# Nanobody variants against a DUF4268 domain-containing protein

The nanobody covered a mostly helical surface of its target, a DUF4268 domain-containing protein, where exposed hydrophobic side chains lay among polar and charged ones.

Target sequence: MRSTGGNNGDGPHGRRSSVNPSSGGLLTPSEFFTGLRKGVKATLPKEMRGCETGRGHSRLLKLHYDRREFHYEAWHHTGAGRLEVGLHFEGTPELNQEAFDYFRPRMVEIKASVPRAELEPWDRGWSRLYETLPAPQLDEHVMQSAIERLAAYMITLQPLVTAFLLKHPKP

Starting nanobody: EVQLVESGGGLVQPGGSLTLSCAASGFIFTLYYMAWYRQAPGKKRELVAYILNPRNTDYMKSVKGRFTISRDNAKNSVYLQMNSLRAEDTAVYYCAAISIYTGRYYWGQGTLVTVSS

Here is the predicted structure of the unmutated complex.
């Protein structure tokens, strides 16, 4: 679903940007998501920098630790002009429901660190714990905000993900 | 190098008690959940209890009320107090350390607990 979206403005066609990056200038999707990945890893505590990059696309970055079905995303919804950042639960429907029930009573404490976070079920039995940022264009200001927000989700949520998964070992 | 060394296993009669200990080294102890798992012959390894701090513990249903997990951060050690032991508790018990951030596991070598009359 998300892996098939976002084909407009594809950077691989050799499009060149002359935008000055020092003043929040426009970035190609490749520049934006490369900078975002590197910036998030640089912002994370050193113990968290070993996250793996999952399979994404030109407007979708996925980062995960031990379980790739519970991954962090930054996804540019080009048509809406919004950047989604957060944690996705893309396991089995049963596991996703148990994760949802685990996180729901903890949302007050989670919002102390990420106040705009919303927990909701969505497509194909998946759930997400996320926010969106305005992103009519990909630029340096959006990239810096995304770095800060995605790192905050990872720092806040990963200890809770680990606790949940202790009781749900890999099949 | 991460090391987890269990001790305290042995033979005990039903209704008896044992304390298992696990000494840890090679990592920042407070950044890890500490856990006890057990594996009976022919069975899958199963989580018995875990602890991050006194307010963050949990137990498998069959041991709740009989087993108590604790940790001593000054000694880099985790303990399992096992009371009212039953034959079904017979297993190799493993200490585990789980990174709170990455979810990576480290395992000890195991210590055998046998509950038999």
């Amino acid at each position: 679903m998300r892996s098939t979206g976002g084909n407009n403005g594809d950077g691989p066609h050799g499009r060149r940007s002359s935008v000055n990056p020092s003043s929040g200038g426009l970035l190609t999707p490749s520049e934006f998501f490369t900078g975002l990945r590197k910036g998030v890893k640089a912002t994370l505590p050193k113990e968290m920098r070993g996250c793996e990059t999952g399979r994404g696309h030109s407007r979708l970055l996925k980062l995960h630790y031990d379980r790739r079905e519970f991954h962090y995303e930054a996804w540019h919804h080009t048509g809406a002009g919004r950047l989604e950042v957060g944690l996705h639960f893309e396991g089995t429907p049963e596991l996703n429901q148990e994760a949802f029930d685990y996180f729901r009573p903890r949302m007050v404490e989670i919002k102390a660190s990420v106040p705009r976070a919303e927990l909701e079920p969505w497509d194909r039995g998946w759930s997400r714990l996320y926010e969106t940022l305005p992103a009519p264009q990909l630029d340096e200001h959006v990239m810096q905000s995304a770095i800060e927000r995605l790192a905050a989700y990872m720092i806040t949520l990963q200890p809770l993900v680990t606790a949940f998964l202790l009781k749900h070992p890999k099949p | 190098e991460v090391q987890l060394v269990e001790s305290g296993g042995g033979l005990v009669q039903p209704g008896g008690s044992l304390t298992l200990s696990c000494a840890a080294s090679g990592f920042i102890f407070t950044l890890y959940y500490m856990a006890w798992y057990r594996q009976a012959p022919g069975k899958k390894r199963e989580l018995v209890a875990y602890i991050l701090n006194p307010r963050n513990t949990d137990y498998m249903k069959s041991v709740k009320g009989r087993f108590t997990i604790s940790r001593d951060n000054a000694k880099n050690s985790v303990y399992l107090q096992m009371n009212s032991l039953r034959a079904e508790d017979t297993a190799v018990y493993y200490c585990a350390a789980i990174s709170i951030y990455t979810g990576r596991y480290y395992w000890g070598q195991g210590t055998l607990v046998t509950v038999s009359s």

The site centred on the target's helical stretch from Gln158 to Lys167 and extended to Glu47, Met48 and Tyr65. All structures and binding outcomes here were computed by a model, and none was measured. Numbering runs sequentially along each chain, without an antibody scheme. Each variant was compared with its parent, the best design up to that point.

## 1. Serine in place of Asp58

Binder Asp58, in CDR2, formed a salt bridge with target Lys167. The serine variant was predicted to bind less tightly than the parent and was dropped. It could not be placed reliably on the target, perhaps because the charge pair had helped anchor CDR2.

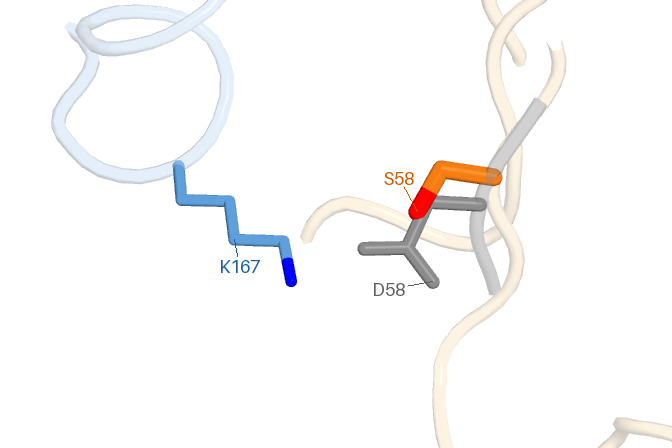
Serine (orange) in place of binder Asp58 (gray), with target Lys167 in blue. The close-ups each come from a single predicted structure, whose polar contacts are dashed; a bond that most other predictions lack is treated as absent in the text.

## 2. Tryptophan in place of Tyr33

Binder Tyr33, in CDR1, rested against target Thr162, Ala163 and Leu166. The predicted call for tryptophan was reduced binding, so the parent stayed. No dependable complex emerged, and the larger ring may have lacked room against the helix.

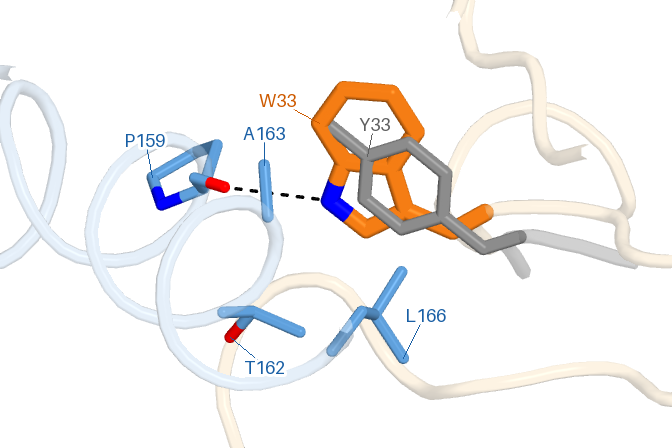
Tryptophan in place of Tyr33, with target Pro159, Thr162, Ala163 and Leu166.

## 3. Leucine in place of Ile100, methionine in place of Tyr101

In the binder's CDR3, Ile100 and Tyr101 made backbone hydrogen bonds to target Thr162 and Gln158, respectively. The tyrosine also touched target Met48 and Pro159. The pair was computed to be unfavorable for binding and was discarded. Its placement was uncertain, and neither mutation could be blamed alone.

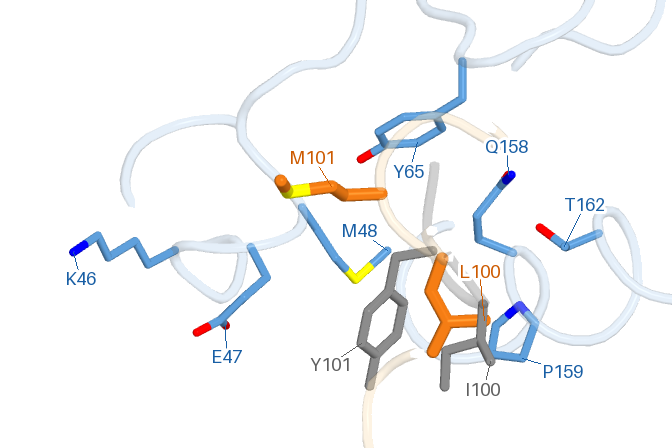
Leucine and methionine in place of Ile100 and Tyr101, with target Met48, Gln158, Pro159 and Thr162.

## 4. Leucine in place of Tyr50, aspartate in place of Gly103

Binder Tyr50 leaned on target Leu166, while binder Gly103 grazed target Thr162. With both mutations, the nanobody was expected to bind less strongly, and the parent stood. No trustworthy structure was available to distinguish lost aromatic packing from the cost of replacing a flexible glycine.

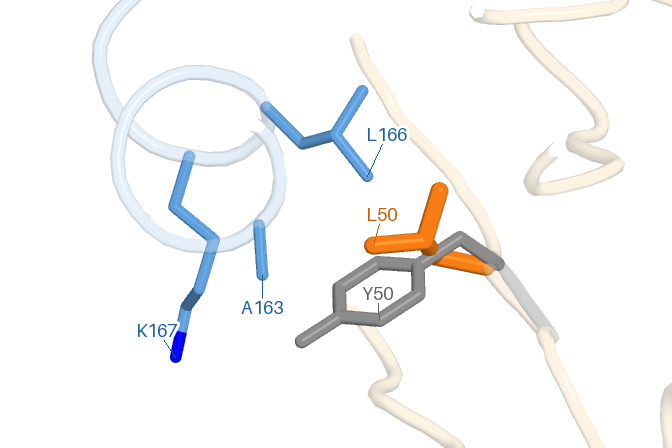
Leucine in place of Tyr50, overlaid on the parent's pose, with target Ala163, Leu166 and Lys167.

## 5. Leucine in place of Tyr101, histidine in place of Gly103

Binder Tyr101 engaged target Met48, Gln158 and Pro159, and Gly103 lay at the fringe of the interface. With these mutations, modelled binding weakened, and neither was kept. The pose was unresolved. Both variants lacking Tyr101 had fared worse, hinting that its ring mattered, but each carried a second change.

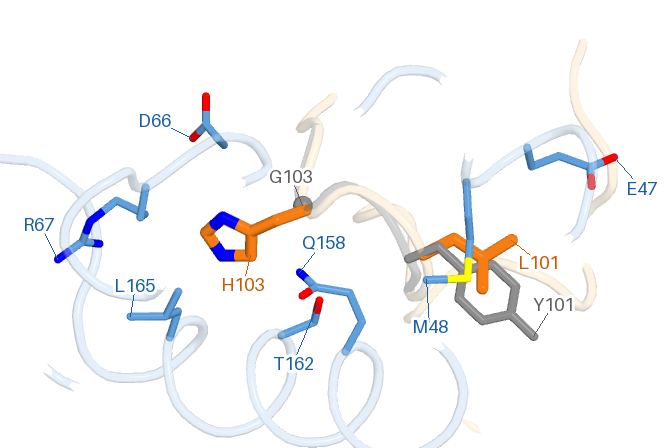
Leucine and histidine in place of Tyr101 and Gly103, with target Glu47, Met48, Gln158 and Thr162.

## 6. Tryptophan in place of Ile100

Binder Ile100 held target Thr162 through a backbone hydrogen bond. The tryptophan variant was predicted to bind less tightly and was set aside. The model settled on no convincing arrangement, possibly because the bulky ring kept the loop from approaching the helix.

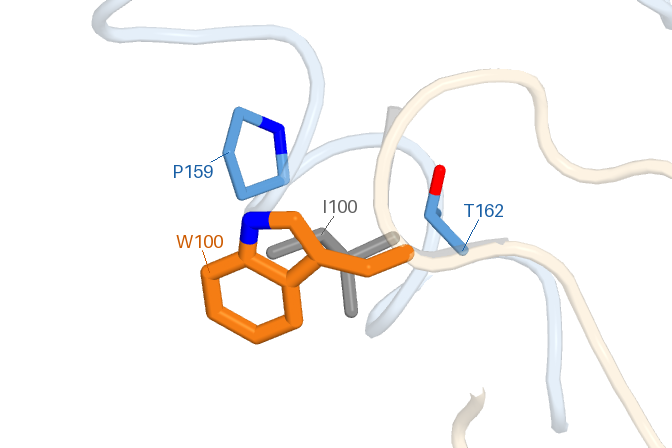
Tryptophan in place of Ile100, with target Pro159 and Thr162.

## 7. Valine in place of Tyr33

The ring of binder Tyr33 lay across target Thr162, Ala163 and Leu166. The predicted call for valine was greatly enhanced binding, and this variant became the parent.

Val33 still met target Ala163 and Leu166. Binder Tyr50 now reached target Ala163, and binder Leu52 reached target Pro159 and Leu160, although Tyr101 lost its backbone hydrogen bond to target Gln158. The smaller residue probably let CDR2 settle against the helix, consistent with tryptophan's poorer showing here.

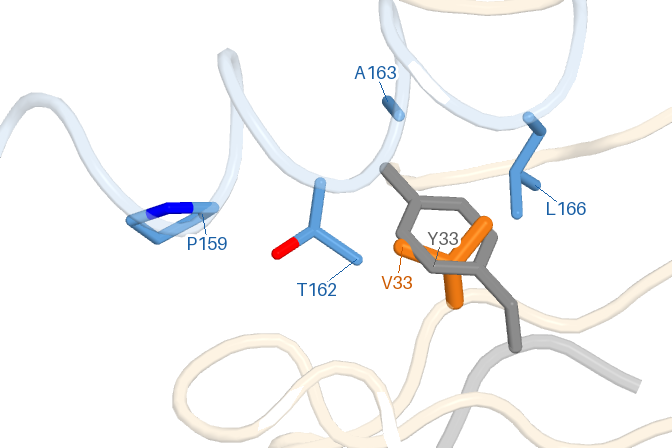
Valine in place of Tyr33, with target Pro159, Thr162, Ala163 and Leu166.

## 8. Glutamine in place of Asn53

Binder Asn53, in CDR2, only brushed target Glu109. Glutamine was computed to be unfavorable for binding and was not kept. It made the same marginal contact, which left the decline unexplained.

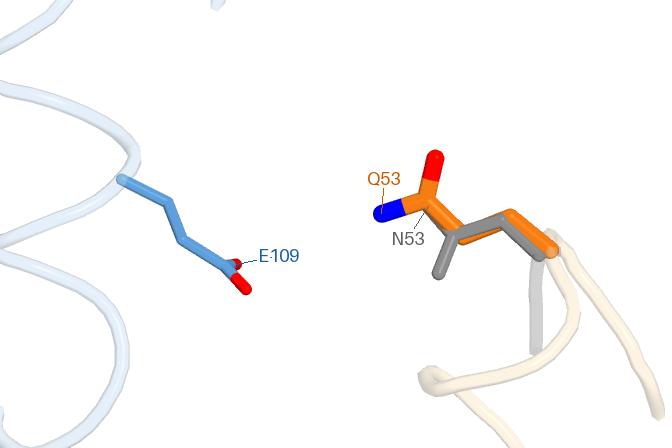
Glutamine in place of Asn53, with target Glu109.

## 9. Isoleucine in place of Val33, leucine in place of Ile100

Binder Val33 touched target Ala163 and Leu166, while binder Ile100 lay against target Pro159 and bonded to Thr162. The doubly mutated nanobody was expected to bind about as strongly, so the parent stayed.

Ile33 added target Thr162, and Leu100 preserved its predecessor's contacts. Binder Leu52 lost target Leu160, and binder Asn56 moved its hydrogen bond from target Tyr102 to Arg106. These modest aliphatic changes seemed tolerable, at least together.

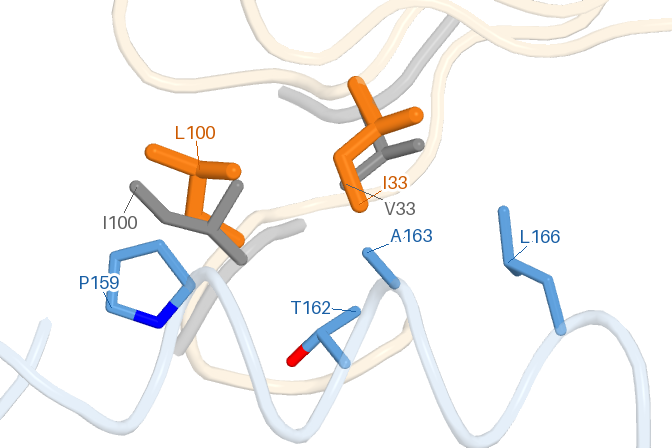
Isoleucine and leucine in place of Val33 and Ile100, with target Pro159, Thr162, Ala163 and Leu166.

## 10. Valine in place of Ile100

Binder Ile100 contacted target Pro159 and Thr162. With valine, modelled binding persisted about unchanged, and isoleucine was retained. Val100 kept both contacts and added a backbone hydrogen bond to target Gln158. Reliance on backbone bonding may explain why a slightly shorter side chain mattered little.

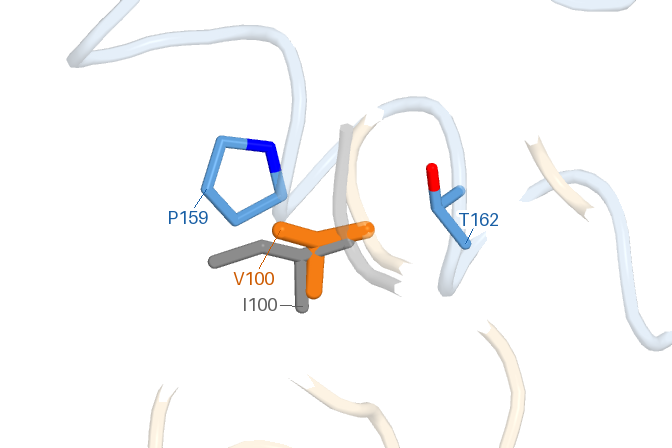
Valine in place of Ile100, with target Pro159 and Thr162.

## 11. Valine in place of Ile98

Binder Ile98, in CDR3, sat against target Leu166. The valine variant was predicted to bind more tightly and became the parent, with Val33 carried along. Val98 touched the same leucine, so the contacts offered no explanation, though one fewer carbon may have eased the fit.

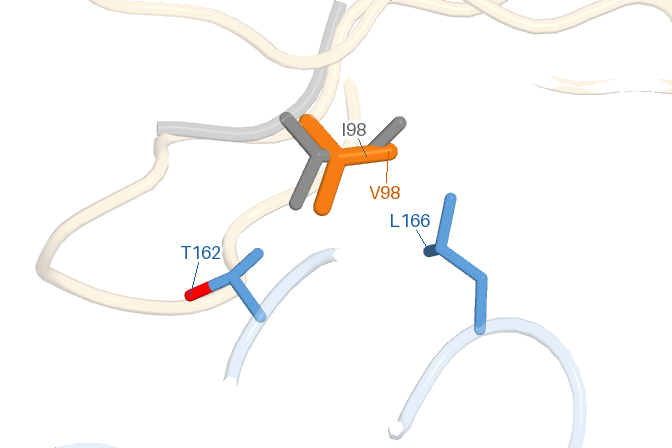
Valine in place of Ile98, with target Thr162 and Leu166.

## 12. Phenylalanine in place of Tyr105

Binder Tyr105, in CDR3, skimmed target Leu166. The predicted call for phenylalanine was no appreciable effect on binding, and the parent stood. The new ring met Leu166 more fully, suggesting that extra packing from this position was worth little.

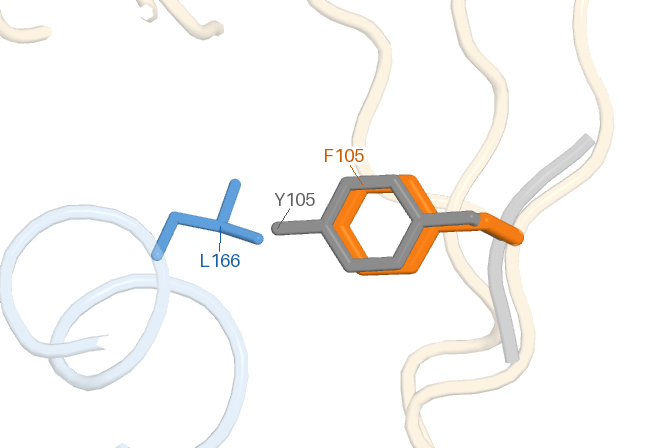
Phenylalanine in place of Tyr105, with target Leu166.

## 13. Tyrosine in place of Leu52, phenylalanine in place of Ile100

Binder Leu52 covered target Pro159 and Leu160, and binder Ile100 met target Pro159 and Thr162. The pair was computed to be strongly unfavorable for binding and was rejected. No reliable pose remained. Aromatic rings may have crowded the proline, but their separate effects were unknown.

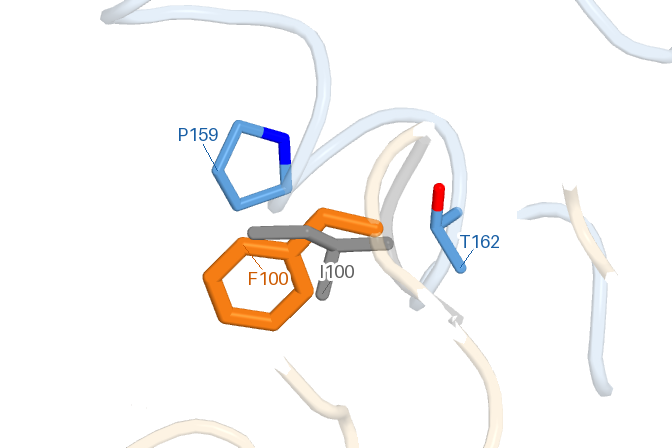
Phenylalanine in place of Ile100, with target Pro159 and Thr162.

## 14. Alanine in place of Tyr32, glutamate in place of Ser99

Binder Tyr32 had no consistent contact with the target, and binder Ser99 just reached target Thr162. With both mutations, the nanobody was expected to bind more strongly, and it became the parent.

Neither new residue engaged the target any more than the old one. However, binder Ile28 gained packing against target Glu47, as did binder Ile100 against target Gln158. The benefit was plausibly indirect, through loop shape, and could not be assigned to either mutation.

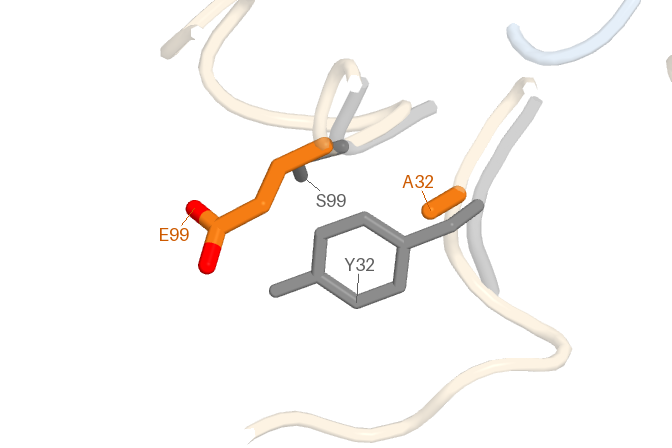
Alanine and glutamate in place of Tyr32 and Ser99, with no target residue near enough to draw.

## 15. Histidine in place of Tyr105

Binder Tyr105 still made only glancing contact with target Leu166. With histidine, modelled binding stayed about level, and the parent was kept. His105 was equally peripheral, which probably explained the tolerance.

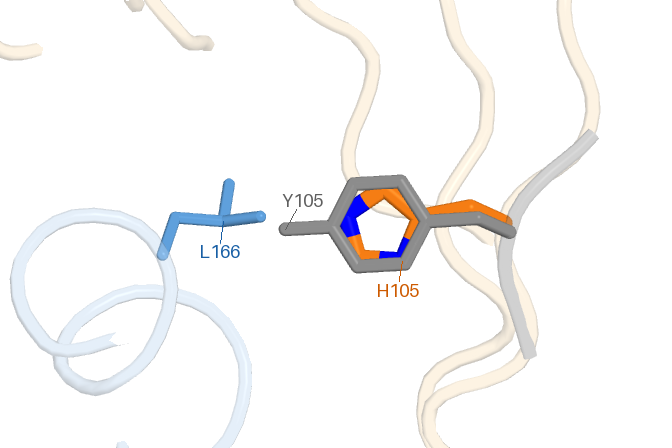
Histidine in place of Tyr105, with target Leu166.

## 16. Asparagine in place of Tyr50, arginine in place of Tyr105

Binder Tyr50 rested on target Ala163 and Leu166, and binder Tyr105 grazed that leucine. This variant was predicted to bind about as tightly as the parent and was not adopted.

Asn50 kept only Leu166, while Arg105 brushed target Leu166 and Pro169. Binder Asp58 left target Lys167 for a salt bridge with target Arg106, and binder Ile28 lost target Glu47. The new charge pair may have offset the losses.

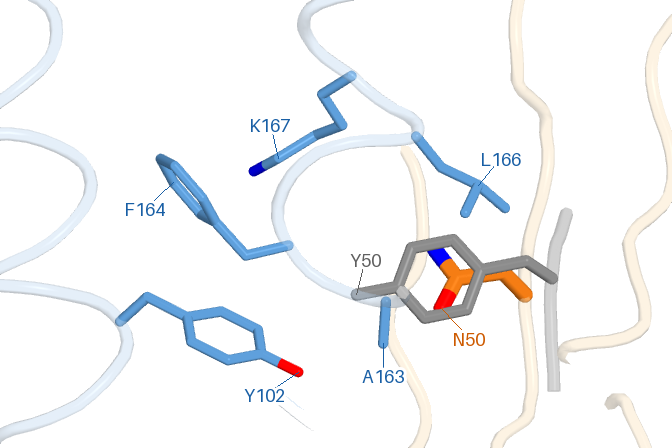
Asparagine in place of Tyr50, with target Tyr102, Ala163, Phe164, Leu166 and Lys167.

## The resulting design

Variant 14 was the best overall, with predicted binding far better than the start and a confidently modelled interface. It carried alanine in place of Tyr32, valine in place of both Tyr33 and Ile98, and glutamate in place of Ser99.

Final nanobody: EVQLVESGGGLVQPGGSLTLSCAASGFIFTLAVMAWYRQAPGKKRELVAYILNPRNTDYMKSVKGRFTISRDNAKNSVYLQMNSLRAEDTAVYYCAAVEIYTGRYYWGQGTLVTVSS

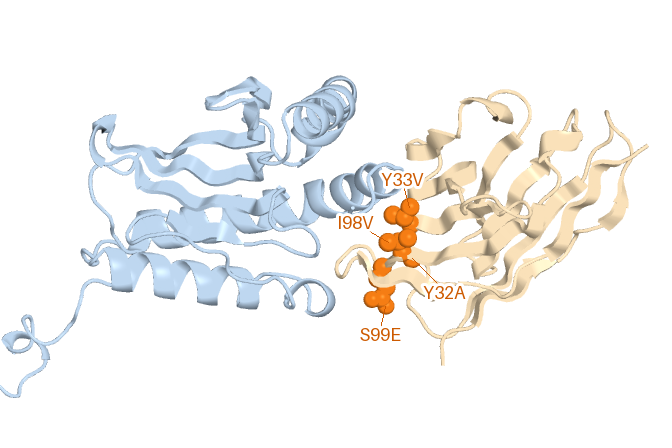
The final complex, with the target pale blue, the binder pale orange and side chains that differ from the start as orange spheres.

## What this target wants from a binder

The predictions favored compact aliphatic side chains against the target helix. Binder Val33 covered target Thr162, Ala163 and Leu166, with binder Val98 sharing that leucine, while binder Leu52 and Ile100 flanked target Pro159. Position 100 also accepted valine, which preserved the backbone hydrogen bond to Thr162.

Around this core, the predictions favored keeping binder Asp58 within reach of a basic target residue, Lys167 or Arg106. Less certainly, they supported the aromatic Tyr101 against target Glu47, Met48, Tyr65 and Gln158. Binder Ala32 and Glu99 helped as a pair, whereas position 105 tolerated varied chemistry.

The main thing to avoid was bulk against the helix: large aromatics at binder positions 33 and 100, and possibly 52. The predictions also disfavored serine at 58 and glutamine at 53, and replacing Gly103 was suspect, though never tested alone.